Biochemist: The target is a DUF721 domain-containing protein from Bacteroidota.

Target sequence: MAKRNNLIKLGDAIDQLFKQEKLDVKISQFTVKNGWKDIVGEVIAKSTTEIFFNDKTIFVALNSAALKHELSFRKEEIVTSVNKFCGYKLIEHIVIK

Starting antibody Fv, with VH and VL each numbered sequentially: VH: QVQLQESGPGLVKPSETLSLTCTVSGFSVSKAHWHWVRQAPGKGLEWLGVIFADGKTNYNTPFTSRLTISVDTSKNQFSLKLSSVTAADTAVYYCARDHMGKFDHWGQGTLVTVSS VL: EIVLTQSPDFQSVTPKEKVTITCRASQSVGFFLHWYQQKPDQSPKLLIKHASILESGIPSRFSGSGSGTDFTLTINSLEAEDAATYYCQQSTALPYTFGQGTKLEIK

Predicted complex (target, then binder):
Amino acid sequence: MAKRNNLIKLGDAIDQLFKQEKLDVKISQFTVKNGWKDIVGEVIAKSTTEIFFNDKTIFVALNSAALKHELSFRKEEIVTSVNKFCGYKLIEHIVIK
Amino acid sequence: QVQLQESGPGLVKPSETLSLTCTVSGFSVSKAHWHWVRQAPGKGLEWLGVIFADGKTNYNTPFTSRLTISVDTSKNQFSLKLSSVTAADTAVYYCARDHMGKFDHWGQGTLVTVSS
Amino acid sequence: EIVLTQSPDFQSVTPKEKVTITCRASQSVGFFLHWYQQKPDQSPKLLIKHASILESGIPSRFSGSGSGTDFTLTINSLEAEDAATYYCQQSTALPYTFGQGTKLEIK
């Protein structure tokens, strides 16, 4: 009655786990964008013109040369703060434009 | 092993220039960012300004016209000059090393009194 | 500039008790909030970095929490040597600013 269905259900369950993992990453990326002020503070967030992700790298564009200069010394701090906000290692690198 | 020590005159007359030097040992002055922080007697901590490893500076708004921070790499020192001082500038002055936006090493502090 | 308001200004506490000091920022500083201890006639000493990370060599009875605008420094079992003034400091933006300080005394 259900023996063939068990093999099909296992394949479906594996596919659903992969879809859930990709959805969880996409949700985390969206959550970082929406919560950027809560990660880096209002001053940095107001100067941020763009945030996007590629693989495990976050790209952050700033409209202030002074802030770009300051943050270039604190890249690891920002990576740690983003991952702390997500509760897991979402990113490994940051590029400040 | 990293040590900072402030030096300079403890008494400065009103309207003159307060001049302090921070001597850095155990670390190259050219490889970090360096700050001045002061504390008026019985009061809290006040950030004055920073000189970055690349020589750029940023000064707290009330001090932009009076404050100069500079570096002497040959002596492994950085310094503070505050012109046109008044009694309100009487304080303990600290030099400090910046590591990722926080001060992980401080000098012992030096009291500067502005008095006639 | 970003104003940091500490509470309380002063607290007299019994040894072995838990102490909580708060720091409220006038706008979000994210996780860029640090805590210092200053004993009489001494330089400030870094205790907690990035809201919650203990600096090397600091006793585990100290802890920090919070993000954004509301932060807490906790001393879980106060010792006599913890009598000092405690300051929070933000690094999200220049000028860096400090809280007004919280003085702890031992009863």

All structures and binding effects discussed here are predicted by computation rather than measured.

What happens with the first candidate, VL V29N?

Structural biologist: It comes out far behind the starting design in the prediction. VL V29, in CDR-L1, only grazes target V40 and G41, yet with asparagine there is no reliable bound arrangement. So little contact hardly explains the loss. The valine may support the loop's shape in a way a polar amide cannot.

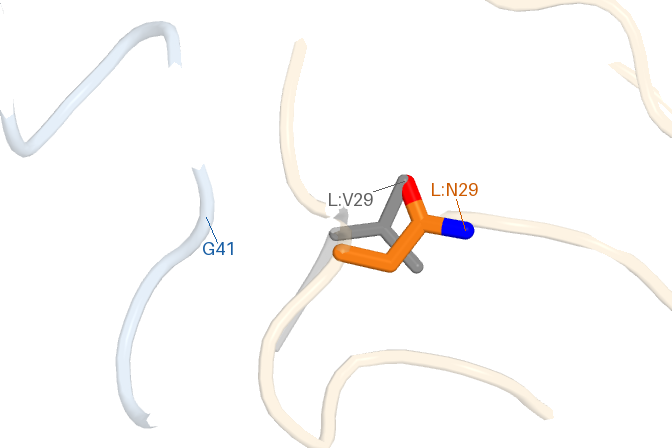
VL V29N near target G41, with the old side chain in gray, the new one in orange and the target in blue. Only one of the repeated predictions is pictured each time, with dashes for its possible hydrogen bonds; the text follows the consensus of the predictions, so the two can differ.

Biochemist: What about VH F52Y on the starting design?

Structural biologist: That is a better predicted binder and becomes the best design so far. The CDR-H2 phenylalanine rests against H69 and F73 on a target helix. Tyrosine keeps both contacts and adds a hydrogen bond to target E70, which probably explains the gain. Nearby, VL Y96 also gains a hydrogen bond to E70, while VL L94 loses its contact with that glutamate.

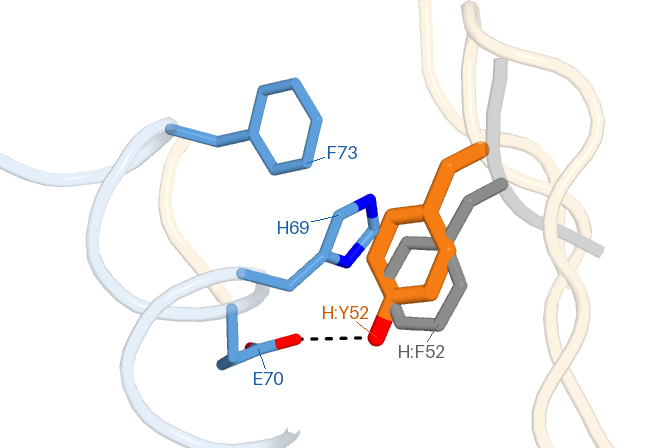
VH F52Y with target H69, E70 and F73.

Biochemist: With that tyrosine kept, how do VH H33F, VH K56F and VL F32K fare together?

Structural biologist: The calculation strongly disfavors them. Beforehand, VH H33 in CDR-H1 lies against target F73, VH K56 in CDR-H2 against H69, and VL F32 in CDR-L1 against V40, I44, R74 and E77. The candidate cannot be placed with confidence. Putting a lysine's charge beside target V40 and I44 could be costly, but the substitutions can't be judged separately.

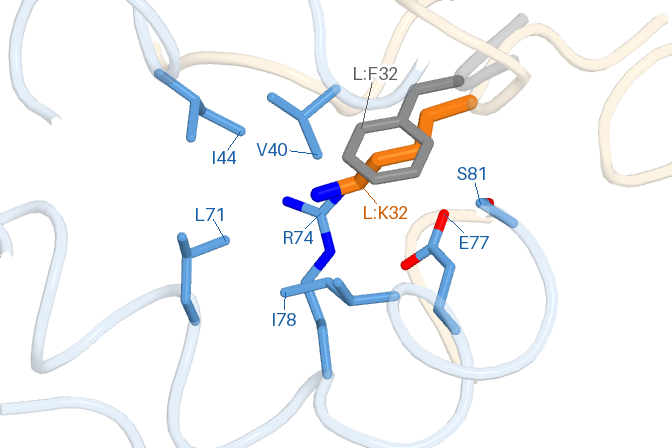
VL F32K overlaid on the earlier design's pose, with target residues including V40, I44, R74 and E77.

Biochemist: And VH Y52N with VL F31S and VL S91Q?

Structural biologist: That candidate is much less likely to bind, by the model, than the best design so far. It removes the VH Y52 ring and that of VL F31, which sits against target I39, S81, K84 and F85. It also alters VL S91 in CDR-L3, a hydrogen-bond partner of target R74. No dependable complex emerges, so lost aromatic packing is only a plausible explanation.

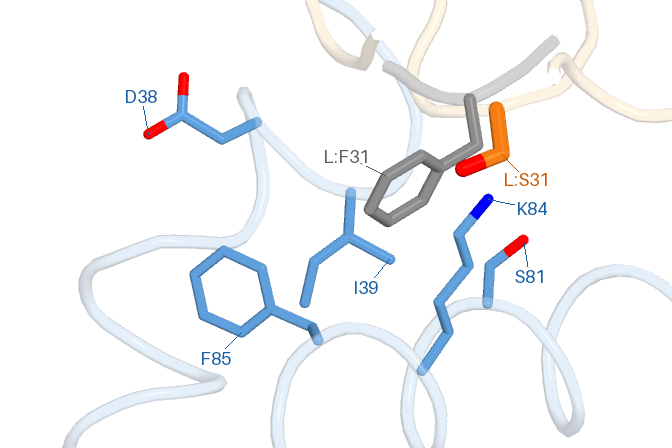
VL F31S superimposed on the earlier design's pose, near target I39, S81, K84 and F85.

Biochemist: What does VL F31V do alone?

Structural biologist: It gives a poorer predicted binder, so the best design so far stands. Valine preserves this CDR-L1 position's backbone hydrogen bond to the backbone of target I39, but seems too short to replace the ring's packing against I39, S81, K84 and F85. Contacts also disappear between VL Q27 and target E42, VL F32 and target R74, and the VL H50 backbone and target K84, although VH D54 gains one with target F73.

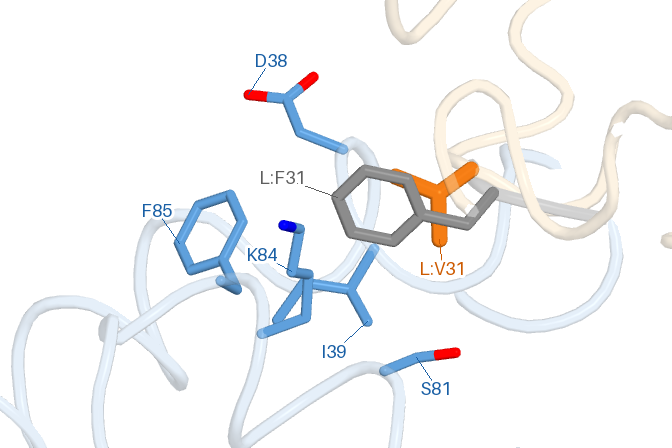
VL F31V with target D38, I39, S81, K84 and F85.

Biochemist: How about F31D, S52Q and S91W, all in VL?

Structural biologist: The combination is predicted to be very damaging. The original residues supply the ring packing just described, a hydrogen bond from VL S52 in CDR-L2 to target K84, and hydrogen bonding to target R74. Their replacements have no trustworthy placement. Aspartate may suit the hydrophobic target I39 and F85 poorly, and tryptophan may crowd a site that fits serine.

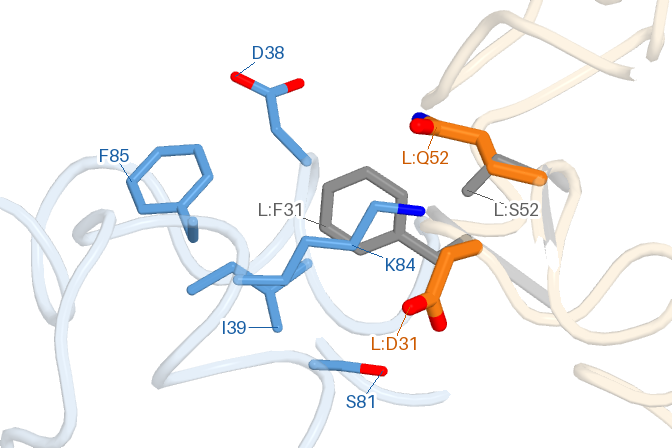
VL F31D and S52Q laid onto the earlier design's pose, with target D38, I39, S81, K84 and F85.

Biochemist: Suppose VL F31V is paired with VL Y96R?

Structural biologist: The pair comes out ahead in the prediction, and both substitutions carry forward. VL V31 again keeps only the backbone hydrogen bond to target I39. In CDR-L3, arginine replaces tyrosine's hydrogen bond to target E70 with a salt bridge, though it lies near the similarly charged target R74. VH D54 gains packing with target F73 and VL I53 with target K84, while VL H50 loses its backbone bond to K84.

Since the valine alone falls behind on the same background, the credit goes to the arginine. Its attraction to the glutamate presumably outweighs the nearby repulsion.

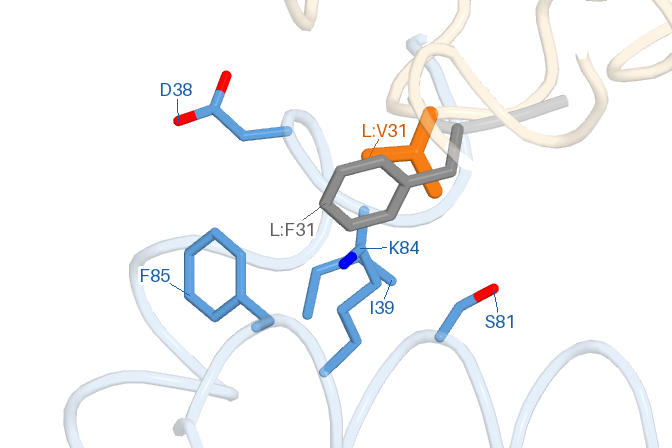
VL F31V in the paired candidate, with target D38, I39, S81, K84 and F85.

Biochemist: From there, what is the effect of VH H33K with VL T92F?

Structural biologist: They make a far poorer predicted binder. VH H33 contacts target F73, and VL T92 in CDR-L3 hydrogen-bonds to the backbone of target V40. Afterward, the binding geometry is uncertain. Lysine lacks histidine's flat ring, while phenylalanine adds bulk and has no hydroxyl, so either could be responsible.

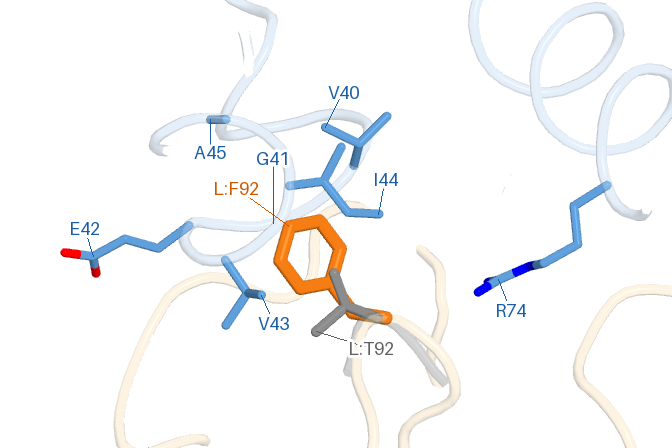
VL T92F overlaid on the earlier design's pose, with target residues including V40, V43, I44 and R74.

Biochemist: What about VH H33I, VH K56I and VL F32S?

Structural biologist: This candidate lands far behind the best design so far in the prediction. The two VH residues being replaced meet target F73 and H69, and VL F32 meets target V40, I44 and E77. There is no credible complex to compare, but serine probably cannot fill the ring's space, and the branched isoleucines may fit the helix surface poorly.

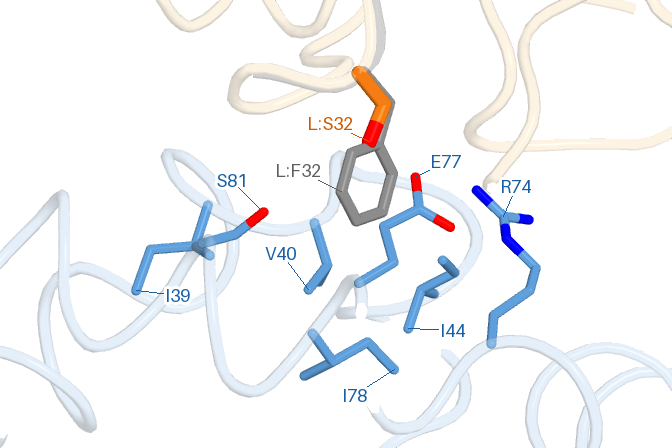
VL F32S placed on the earlier design's pose, near target V40, I44, R74 and E77.

Biochemist: And VL G30Q together with VL F32L?

Structural biologist: They are heavily disfavored by the calculation. VL G30 lightly brushes the target stretch from K37 to G41, where a glutamine might lack room. Leucine keeps VL position 32 hydrophobic but may not reproduce the ring's fit against target V40, I44 and E77. With both CDR-L1 substitutions made at once and no settled pose, I can't assign the blame.

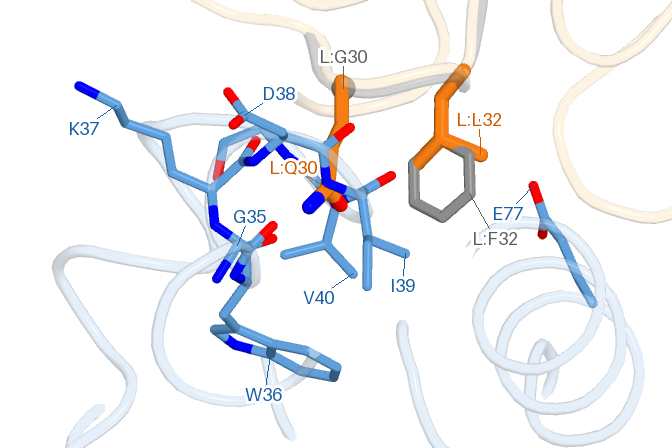
VL G30Q and F32L superimposed on the earlier design's pose, with target G35 through G41 and E77.

Biochemist: How does VL F32S fare with VL R96Y?

Structural biologist: By the model, that candidate is far less likely to bind. It gives up both the ring against target V40, I44 and E77 and the charge that pairs with target E70, and its own contacts can't be established. Both losses probably matter, since tyrosine at VL position 96 already compares poorly with arginine when VL V31 is present.

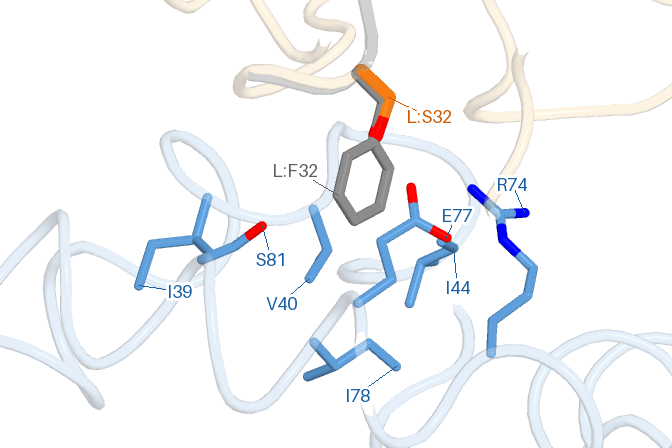
VL F32S laid onto the earlier design's pose, among target residues including I39, V40, I44 and E77.

Biochemist: What does VH M100N do?

Structural biologist: It is predicted to be advantageous and joins the best design so far. The CDR-H3 methionine lies against target E76 and E77, whereas asparagine touches only E77. A small polar amide may suit this acidic surface better than a hydrophobic chain, but no new hydrogen bond appears, and the contacts alone don't explain the gain.

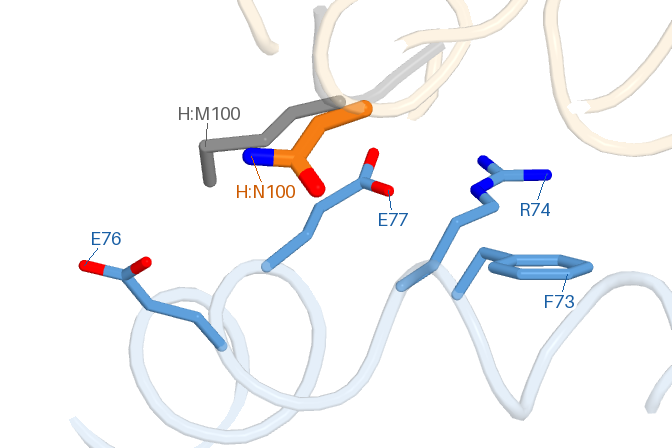
VH M100N with target F73, R74, E76 and E77.

Biochemist: What happens on adding S52D, I53T and T92G in VL?

Structural biologist: The calculation favors the set, and all three are kept. In CDR-L2, VL S52 by now only skims target K84, while aspartate forms a salt bridge with it. VL position 53 stays in marginal contact with that lysine. Glycine at VL position 92 gives up the hydrogen bond to the target V40 backbone and just brushes V40, V43 and I44. VL S28 also loses its bond to the target K37 backbone. The new charge pair is a likely source of the benefit, though no candidate isolates it.

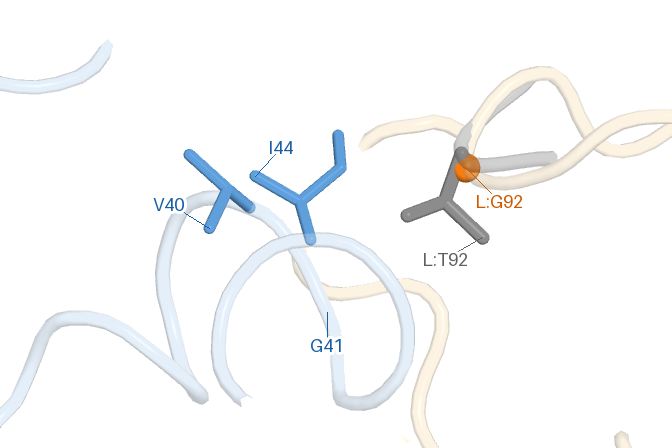
VL T92G with target V40, G41 and I44.

Biochemist: And VL T53D on that background?

Structural biologist: It is predicted to be tolerated, with essentially no change, so threonine stays. Threonine has only a glancing contact with target K84, and aspartate makes no consistent contact with the target. Perhaps a second acid adds little because VL D52 already engages the lysine.

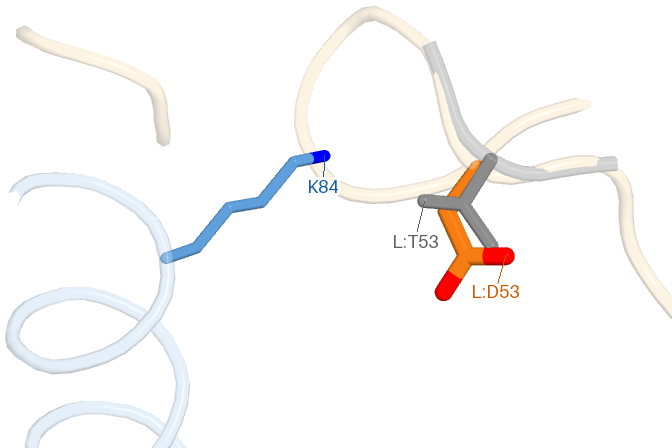
VL T53D with target K84.

Biochemist: What about VL F32E?

Structural biologist: It is predicted to be severely damaging. The ring against target V40, I44 and E77 is gone, and no convincing bound structure remains. Glutamate would bring a negative charge beside hydrophobic side chains and another glutamate, a likely mismatch. Here a substitution at this position is enough by itself, which supports its suspected role in the earlier combinations.

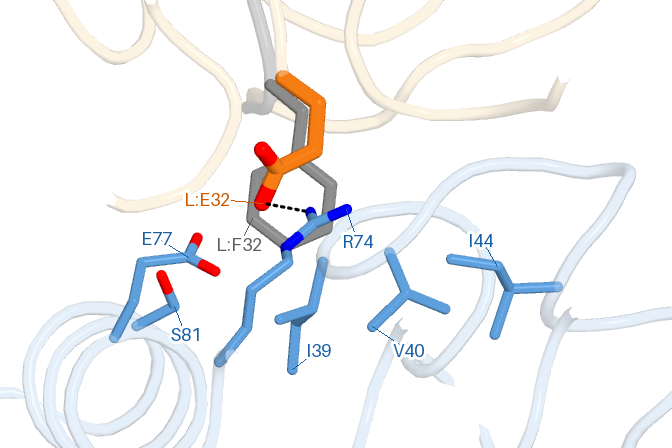
VL F32E overlaid on the earlier design's pose, near target V40, I44, R74 and E77.

Biochemist: Which design is best overall?

Structural biologist: The one carrying VH F52Y and M100N with VL F31V, S52D, I53T, T92G and Y96R. It is a far better predicted binder than the start, and its interface is modelled with confidence.

Its sequence is: VH: QVQLQESGPGLVKPSETLSLTCTVSGFSVSKAHWHWVRQAPGKGLEWLGVIYADGKTNYNTPFTSRLTISVDTSKNQFSLKLSSVTAADTAVYYCARDHNGKFDHWGQGTLVTVSS VL: EIVLTQSPDFQSVTPKEKVTITCRASQSVGVFLHWYQQKPDQSPKLLIKHADTLESGIPSRFSGSGSGTDFTLTINSLEAEDAATYYCQQSGALPRTFGQGTKLEIK

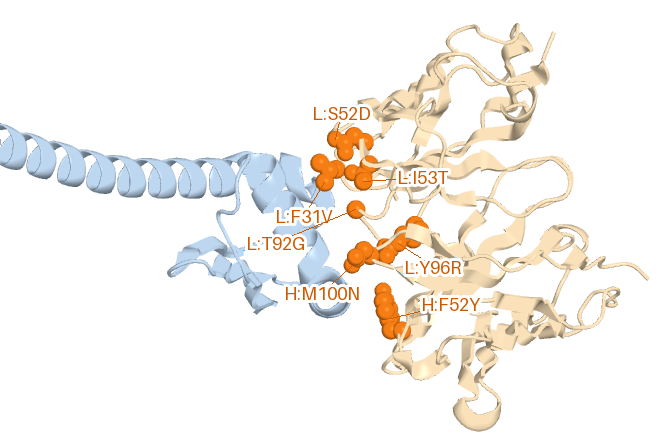
The whole final complex, with the target in pale blue, the binder in pale orange and side chains that differ from the start as orange spheres.

Biochemist: So what does this target want from a binder?

Structural biologist: The predictions favor aromatic packing on its helices, supported by well-placed charges. VL position 32 is best left as phenylalanine against target V40, I44 and E77. VH position 52 favors tyrosine, which covers target H69 and F73 while hydrogen-bonding to E70. Arginine at VL position 96 pairs with target E70, and aspartate at VL position 52, favored as part of a group, pairs with target K84. Beside target E77, asparagine is preferred to methionine at VH position 100.

The favored design also keeps VH H33, D54 and K56 around target H69 and F73, and VL H50 on target E77. Backbone hydrogen bonds link VL S28, V31 and S91 to target E42, I39 and R74, respectively. VL V31 comes along with the arginine and is disfavored alone.

The predictions argue against asparagine at VL position 29 and against losing the ring at VL position 32. More tentatively, since the evidence comes from combinations, they discourage replacing VH H33 or putting bulky side chains at VL positions 30, 91 and 92.